# Shaping a minibinder against ferredoxin

The starting design is a helical minibinder of 94 residues that sits mainly against the loops of a ferredoxin from Myxococcia.

Target sequence: MPEWIFYANSSDLAEGGSLCRKFEDEEIAVFRVEGNVYAIENQCPHMGAPLSEGTLEGTTVLCPWHNARFNLHVGSVTSKINCRAALIYTIREVDGVIELEWPPKRRRPRNSH

Starting sequence: MSERERRLRRLFRLMRELREARAAAASREGRGRFTDRERAIAREIVETALEELGFDPEFMYIIGDPDASIEEIAEAFAEETGEPVEDIERLLRQ

Backbone model:
């Protein structure tokens, strides 16, 4: 069963800022854009660059190593780069706390009873 | 051989090394996360391509494409550098 786990305090993430934390083997970047929080895998699918160090253009994050652009809503790449979409995580902000839904759907055991 | 040619040969070697490392790390969900070694190789590729060779960052689309054939890579590099495609192919196969 997925749970809401602590990611950060809301005060730790300023507008236009980012955070990165690792949960098991997954590095997860969280951005604040126009008051909302978005969670995306930190390793750029193209070449592994840390997306948390990237530049924001609206709800698009630019890879810090090259010109790959990823949509923070769905993870889709908007450049001509041939790579998979970045993984998106379910995140919420409640009572001054940013929380991550863990584990993500793709990691749930097939036989989890 | 020229300094530019030497840097291209280094870049192509690094690209091959990354492709080989990625293939060896196969997983049943397809292409997995990058290992520390793979990220180190990738960083050297970016440094060589962008800083030493001066390629436009948008040119990384072909450098990091795991599915690009030798022919596709050679055509892209020939167009970008102005070198004959057969000369680029020769370097890629070294």
């Amino acid at each position: 069963m997925p749970e809401w786990i602590f990611y950060a305090n809301s005060s730790d993430l300023a507008e236009g800022g980012s955070l990165c934390r690792k949960f098991e083997d997954e590095e997860i970047a969280v951005f604040r854009v126009e008051g909302n929080v978005y969670a995306i895998e930190n390793q750029c699918p193209h070449m592994g660059a840390p997306l948390s160090e990237g530049t924001l253009e609206g709800t698009t994050v630019l890879c810090p190593w090259h010109n790959a652009r990823f949509n923070l809503h769905v993870g889709s790449v908007t450049s001509k780069i041939n790579c998979r979409a970045a993984l998106i995580y379910t995140i919420r902000e409640v009572d001054g706390v940013i929380e991550l839904e863990w584990p993500p759907k793709r990691r749930r055991p097939r036989n989890s009873h | 051989m020229s300094e530019r040619e030497r840097r291209l040969r280094r870049l192509f070697r690094l690209m091959r090394e990354l492709r080989e490392a990625r293939a060896a790390a196969a997983s049943r969900e397809g292409r997995g996360r990058f290992t520390d070694r793979e990220r180190a190789i990738a960083r050297e590729i970016v440094e060589t391509a962008l800083e030493e060779l001066g390629f436009d960052p948008e040119f990384m689309y072909i450098i990091g494409d795991p599915d690009a054939s030798i022919e596709e890579i050679a055509e892209a590099f020939a167009e970008e550098t102005g070198e004959p495609v057969e000369d680029i192919e020769r370097l890629l196969r070294q």

The binder's loop residue Phe34 and its second helix surround target Met47, with that helix also meeting target Trp65. The third helix lays Met60 against target Met47 and His66, and Tyr61 against target Lys80.

All structures and binding changes here are computed predictions, not observations. Each candidate carries mutations in the best binder so far, called the template, and is compared with it.

## The helices facing target His46 and Met47

What happens when Met60Ile and Tyr61Lys are made together?

Prediction: The candidate is a better predicted binder and becomes the template. Ile60 keeps contact with target His66 but leaves Met47, while Lys61 meets target Ile81 instead of Lys80. Both positions gain backbone hydrogen bonds to target His46, suggesting a better-seated helix, though this comparison cannot separate the mutations.

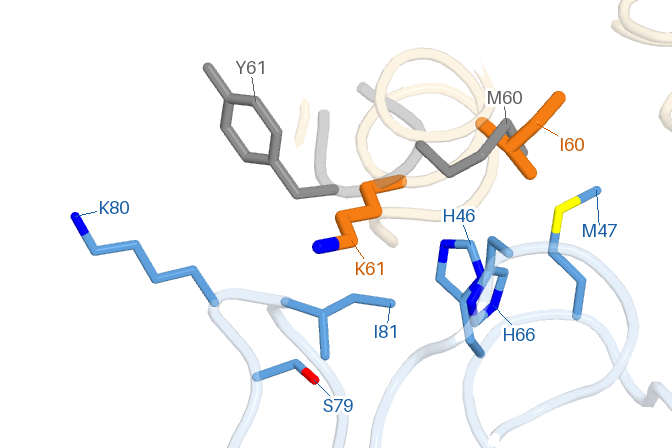
Met60Ile and Tyr61Lys near target His46, His66 and Ile81, with old side chains gray, new ones orange and target residues blue. In every panel, a dashed line is a polar contact in that particular model; the description keeps to bonds found in a majority of the models.

How does Ala42Ile, in the second helix, fare?

Prediction: The predicted effect is strongly negative. Ala42 nestles against target Met47 and Trp65, where a larger, branched side chain may not fit. No reliable bound arrangement emerges, so crowding remains an inference.

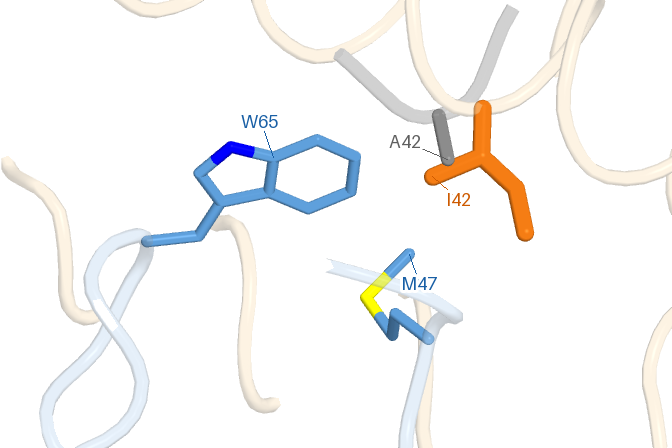
Ala42Ile beside target Met47 and Trp65.

What follows from Lys61Tyr?

Prediction: The predicted effect is positive, and the mutation is kept. Tyrosine retains lysine's contacts with target His46 and Ile81 and adds His66 and Lys80, probably because its broad ring covers more surface. The template now differs from the start only by Met60Ile, isolating that mutation as beneficial.

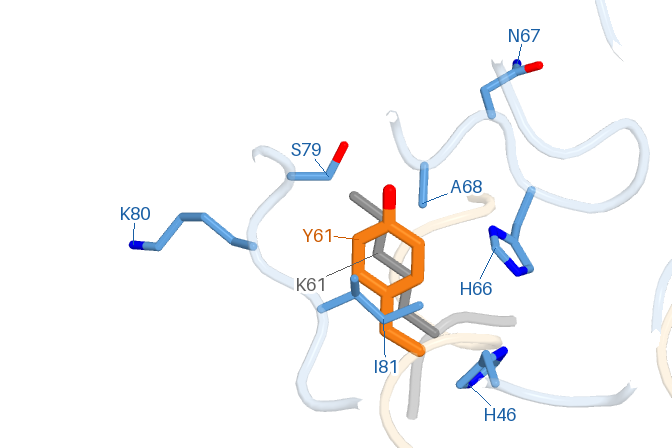
Lys61Tyr among target His46, His66, Lys80 and Ile81.

What comes of pairing Arg4Glu with Ile60Met?

Prediction: This is a much poorer predicted binder. Position 4, in the first helix, has no lasting target contact either way. Met60 regains target Met47, but binder positions 60 and 61 lose their backbone hydrogen bonds to target His46, making Ile60Met the likelier cause.

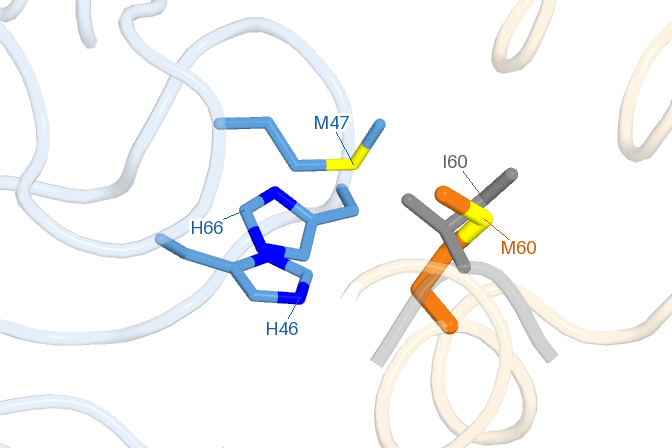
Ile60Met beside target His46, Met47 and His66.

## Around target Trp65, His66 and Asn82

How do Leu50Ile and Asp67Gln affect binding?

Prediction: Their predicted effect is negative. Position 50, in the second helix, still only grazes target Trp65, and loop residue 67 still hydrogen-bonds to target Asn82. Binder Tyr61 even gains contact with target Ser79, so the contacts do not explain the decline.

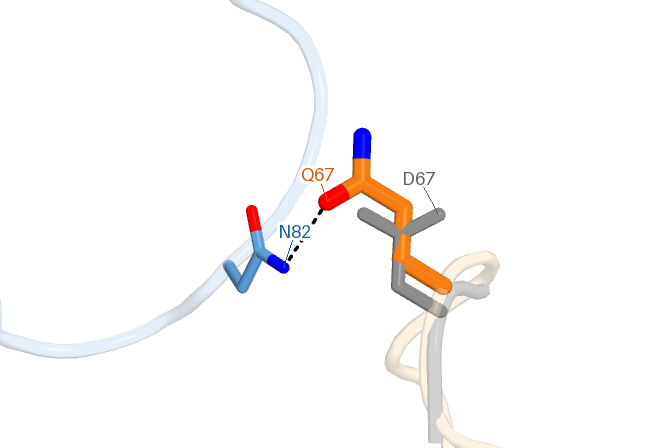
Asp67Gln beside target Asn82.

What does Leu50Phe do alone?

Prediction: It yields a far poorer predicted binder. The ring makes no more of target Trp65 than leucine does. Although binder Ile60 gains contacts, Tyr61 loses its bond to target His46 and its contact with His66, suggesting that the added bulk shifts the neighboring helix.

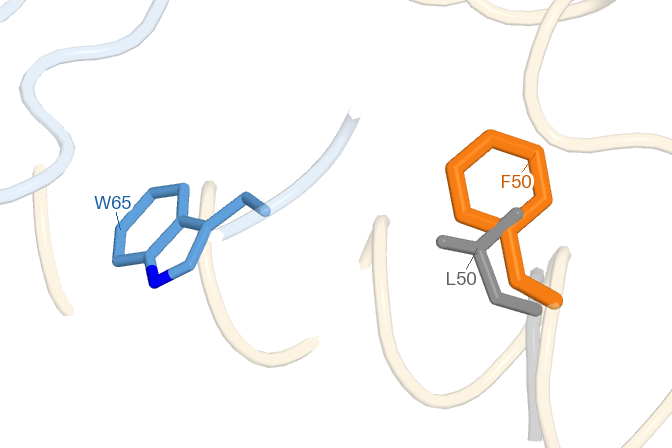
Leu50Phe near target Trp65.

What is the effect of Ile60Ala?

Prediction: The predicted effect is sharply negative. Alanine still touches target His66, but the backbone bonds from binder positions 60 and 61 to target His46 vanish. Since the longer methionine also lacks them, isoleucine's branched shape may be what positions this backbone.

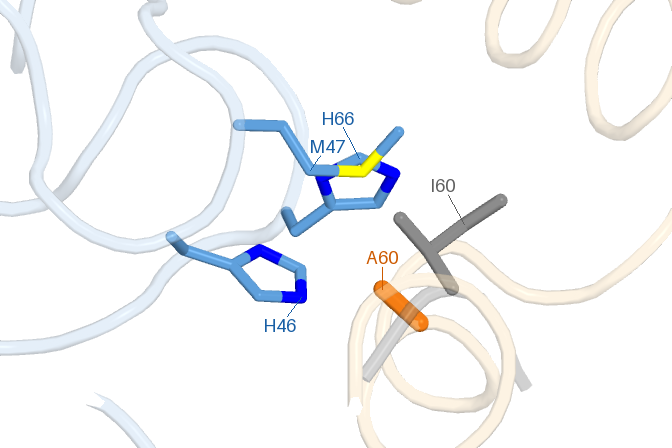
Ile60Ala near target His46, Met47 and His66.

## Behind the binding face

How does a candidate with Thr48Ile and Ile73Leu compare?

Prediction: It is a better predicted binder, and both mutations carry forward. Neither position, in the second and fourth helices respectively, steadily touches the target before or after. Elsewhere, binder Val46 gains contact with target Met47, and Tyr61 with target Ser79, while binder Ile63 and Gly64 lose contacts. Altered packing within the binder may be responsible, but neither mutation can be credited alone.

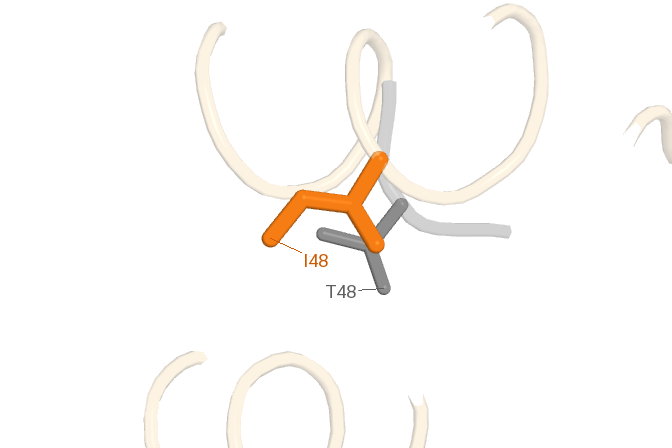
Thr48Ile, with no target residue near enough to draw.

## The binder's loops and the adjoining helices

What results from Phe34Arg?

Prediction: A much poorer predicted binder results. Phenylalanine lies across the target loop from Pro45 to Gly48. Arginine keeps the backbone bond to target Gln43 and adds hydrogen bonds to that loop's backbone, but rests only against Met47. Polar bonds apparently cannot replace the ring's broad coverage.

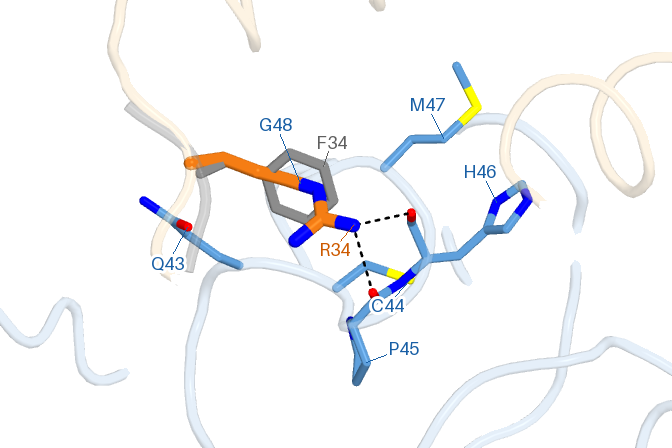
Phe34Arg along target Gln43 to Gly48.

How does the template respond to Asp67Glu?

Prediction: The predicted effect is about neutral, and the template stays. Both acidic side chains hydrogen-bond to target Asn82, so this loop position seems to tolerate the extra length.

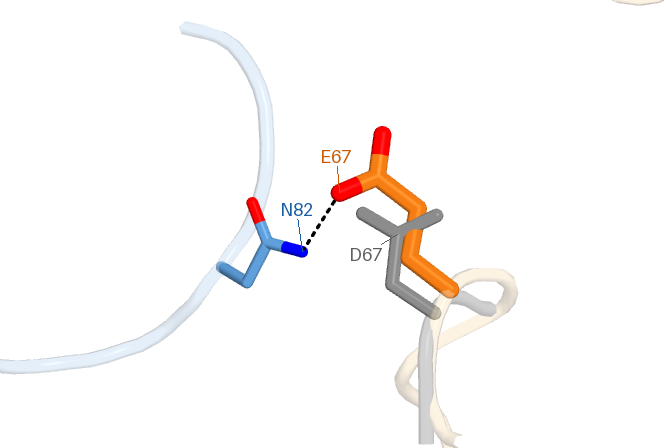
Asp67Glu beside target Asn82.

What happens when Ile60Met accompanies Asp87Glu?

Prediction: The predicted effect is strongly negative. Position 87, in the fifth helix, makes no steady target contact with either side chain. Met60 again touches target Met47 while the backbone bonds from binder positions 60 and 61 to target His46 disappear. The repeat with a different partner strengthens the case against methionine.

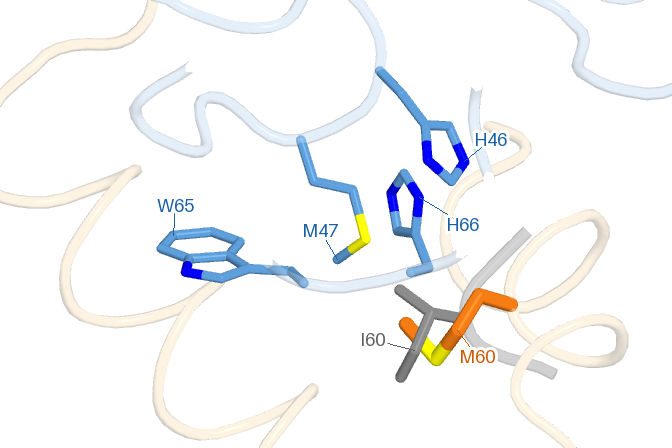
Ile60Met among target His46, Met47, Trp65 and His66.

What does the charge reversal Arg33Glu do?

Prediction: Predicted binding is essentially unchanged, and the mutation is not kept. This loop residue trades a salt bridge with target Asp25 for one with Arg108 and gains hydrogen bonds to Asn111 in the target's tail. Repulsion from the nearby Asp25 may offset those gains.

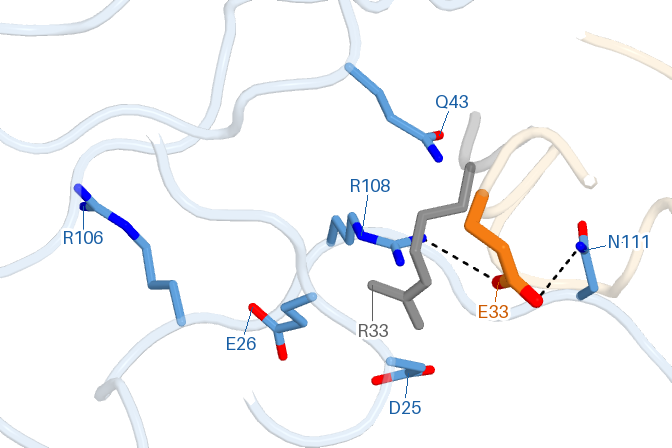
Arg33Glu near target Asp25, Arg108 and Asn111.

How do Leu50Tyr and Ile60Met fare together?

Prediction: They make a far poorer predicted binder. Unlike leucine, Tyr50 settles against target Trp65 and hydrogen-bonds to its backbone. Yet binder positions 60 and 61 again lose their bonds to target His46, which plausibly outweighs the gain. Tyrosine's own effect remains unknown.

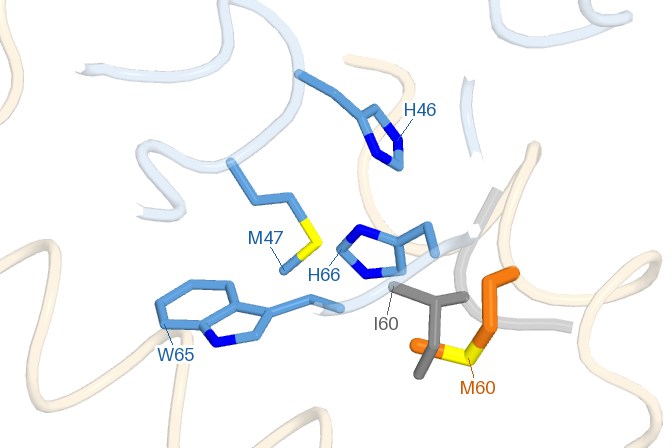
Ile60Met with target His46, Met47, Trp65 and His66.

What follows from Arg22Leu with Asp65Asn?

Prediction: The predicted effect is large and negative. Position 22, in the first helix, has no stable target contact in either form. Loop residue Asp65 hydrogen-bonds to target Asn82, whereas asparagine only brushes it. The charged carboxylate may be the better acceptor, though Arg22Leu could also contribute.

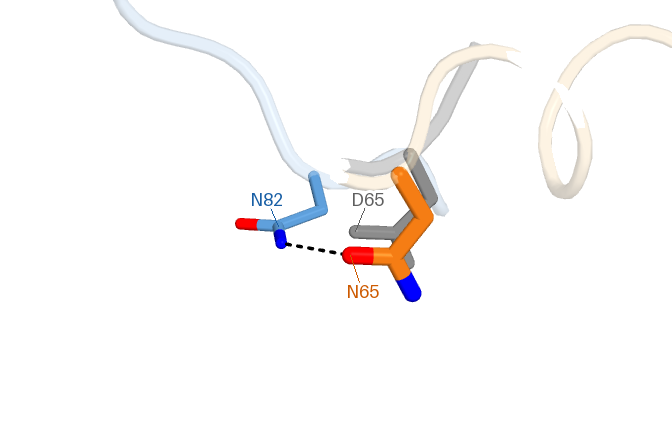
Asp65Asn beside target Asn82.

What is the outcome of Ala42Ser?

Prediction: The candidate is a comparable predicted binder, and the template keeps alanine. Serine preserves the contacts with target Met47 and Trp65 and adds a hydrogen bond to the Met47 backbone. It seems small enough to fit, but the cost of burying its hydroxyl may cancel the bond's value.

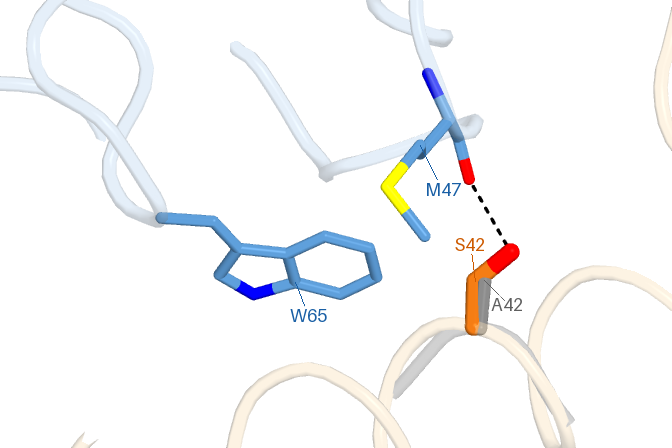
Ala42Ser beside target Met47 and Trp65.

How does Arg33Tyr combined with Asp65Glu compare?

Prediction: This is a poorer predicted binder. Tyr33 exchanges the salt bridge with target Asp25 for hydrogen bonds to target Glu26, Tyr89 and Asn111. Glu65 loses the bond to target Asn82, and binder Ile60 loses its bond to target His46. Length may matter alongside charge at position 65, although neither mutation is isolated.

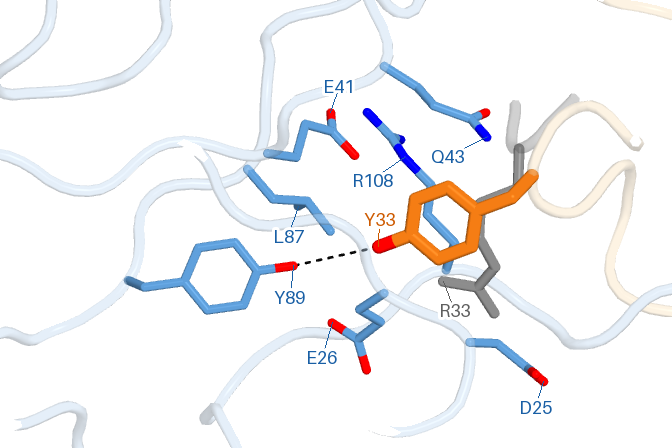
Arg33Tyr near target Asp25, Glu26, Tyr89 and Arg108.

## The whole interface

The best design carries Thr48Ile, Met60Ile and Ile73Leu. It is a far better predicted binder than the start, with a confidently modelled interface.

Final sequence: MSERERRLRRLFRLMRELREARAAAASREGRGRFTDRERAIAREIVEIALEELGFDPEFIYIIGDPDASIEELAEAFAEETGEPVEDIERLLRQ

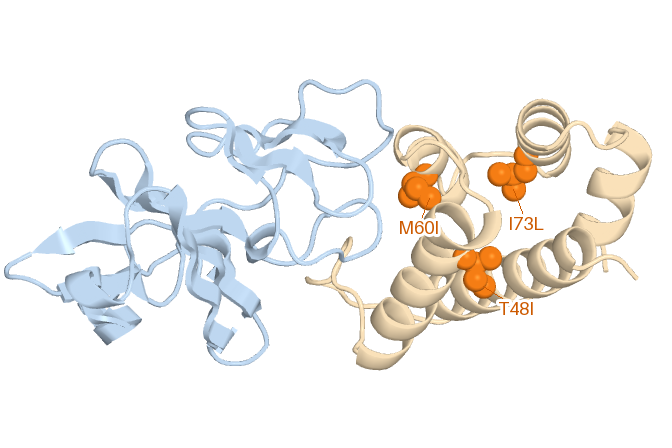
The final complex, with the target pale blue, the binder pale orange and side chains that differ from the start as orange spheres.

The predictions favor a binder that encloses target Met47 with nonpolar side chains: aromatic Phe34, Ile45 and Val46, beside a small residue at position 42. They also favor branched Ile60 and aromatic Tyr61 against target His66, with their backbones bonded to target His46. At the edges, binder Arg39 pairs with target Glu27, while Asp65 and an acidic residue at 67 hydrogen-bond to target Asn82. Behind the face, Ile48 and Leu73 are favored as a pair, and at the rim, position 33 tolerates either charge.

The predictions argue against isoleucine at binder position 42, phenylalanine at 50, arginine at 34, alanine or methionine at 60, and probably any replacement like asparagine or glutamate at 65. Extra hydrogen bonds appear to offer little when the packing around target Met47 or the backbone bonds to His46 are given up.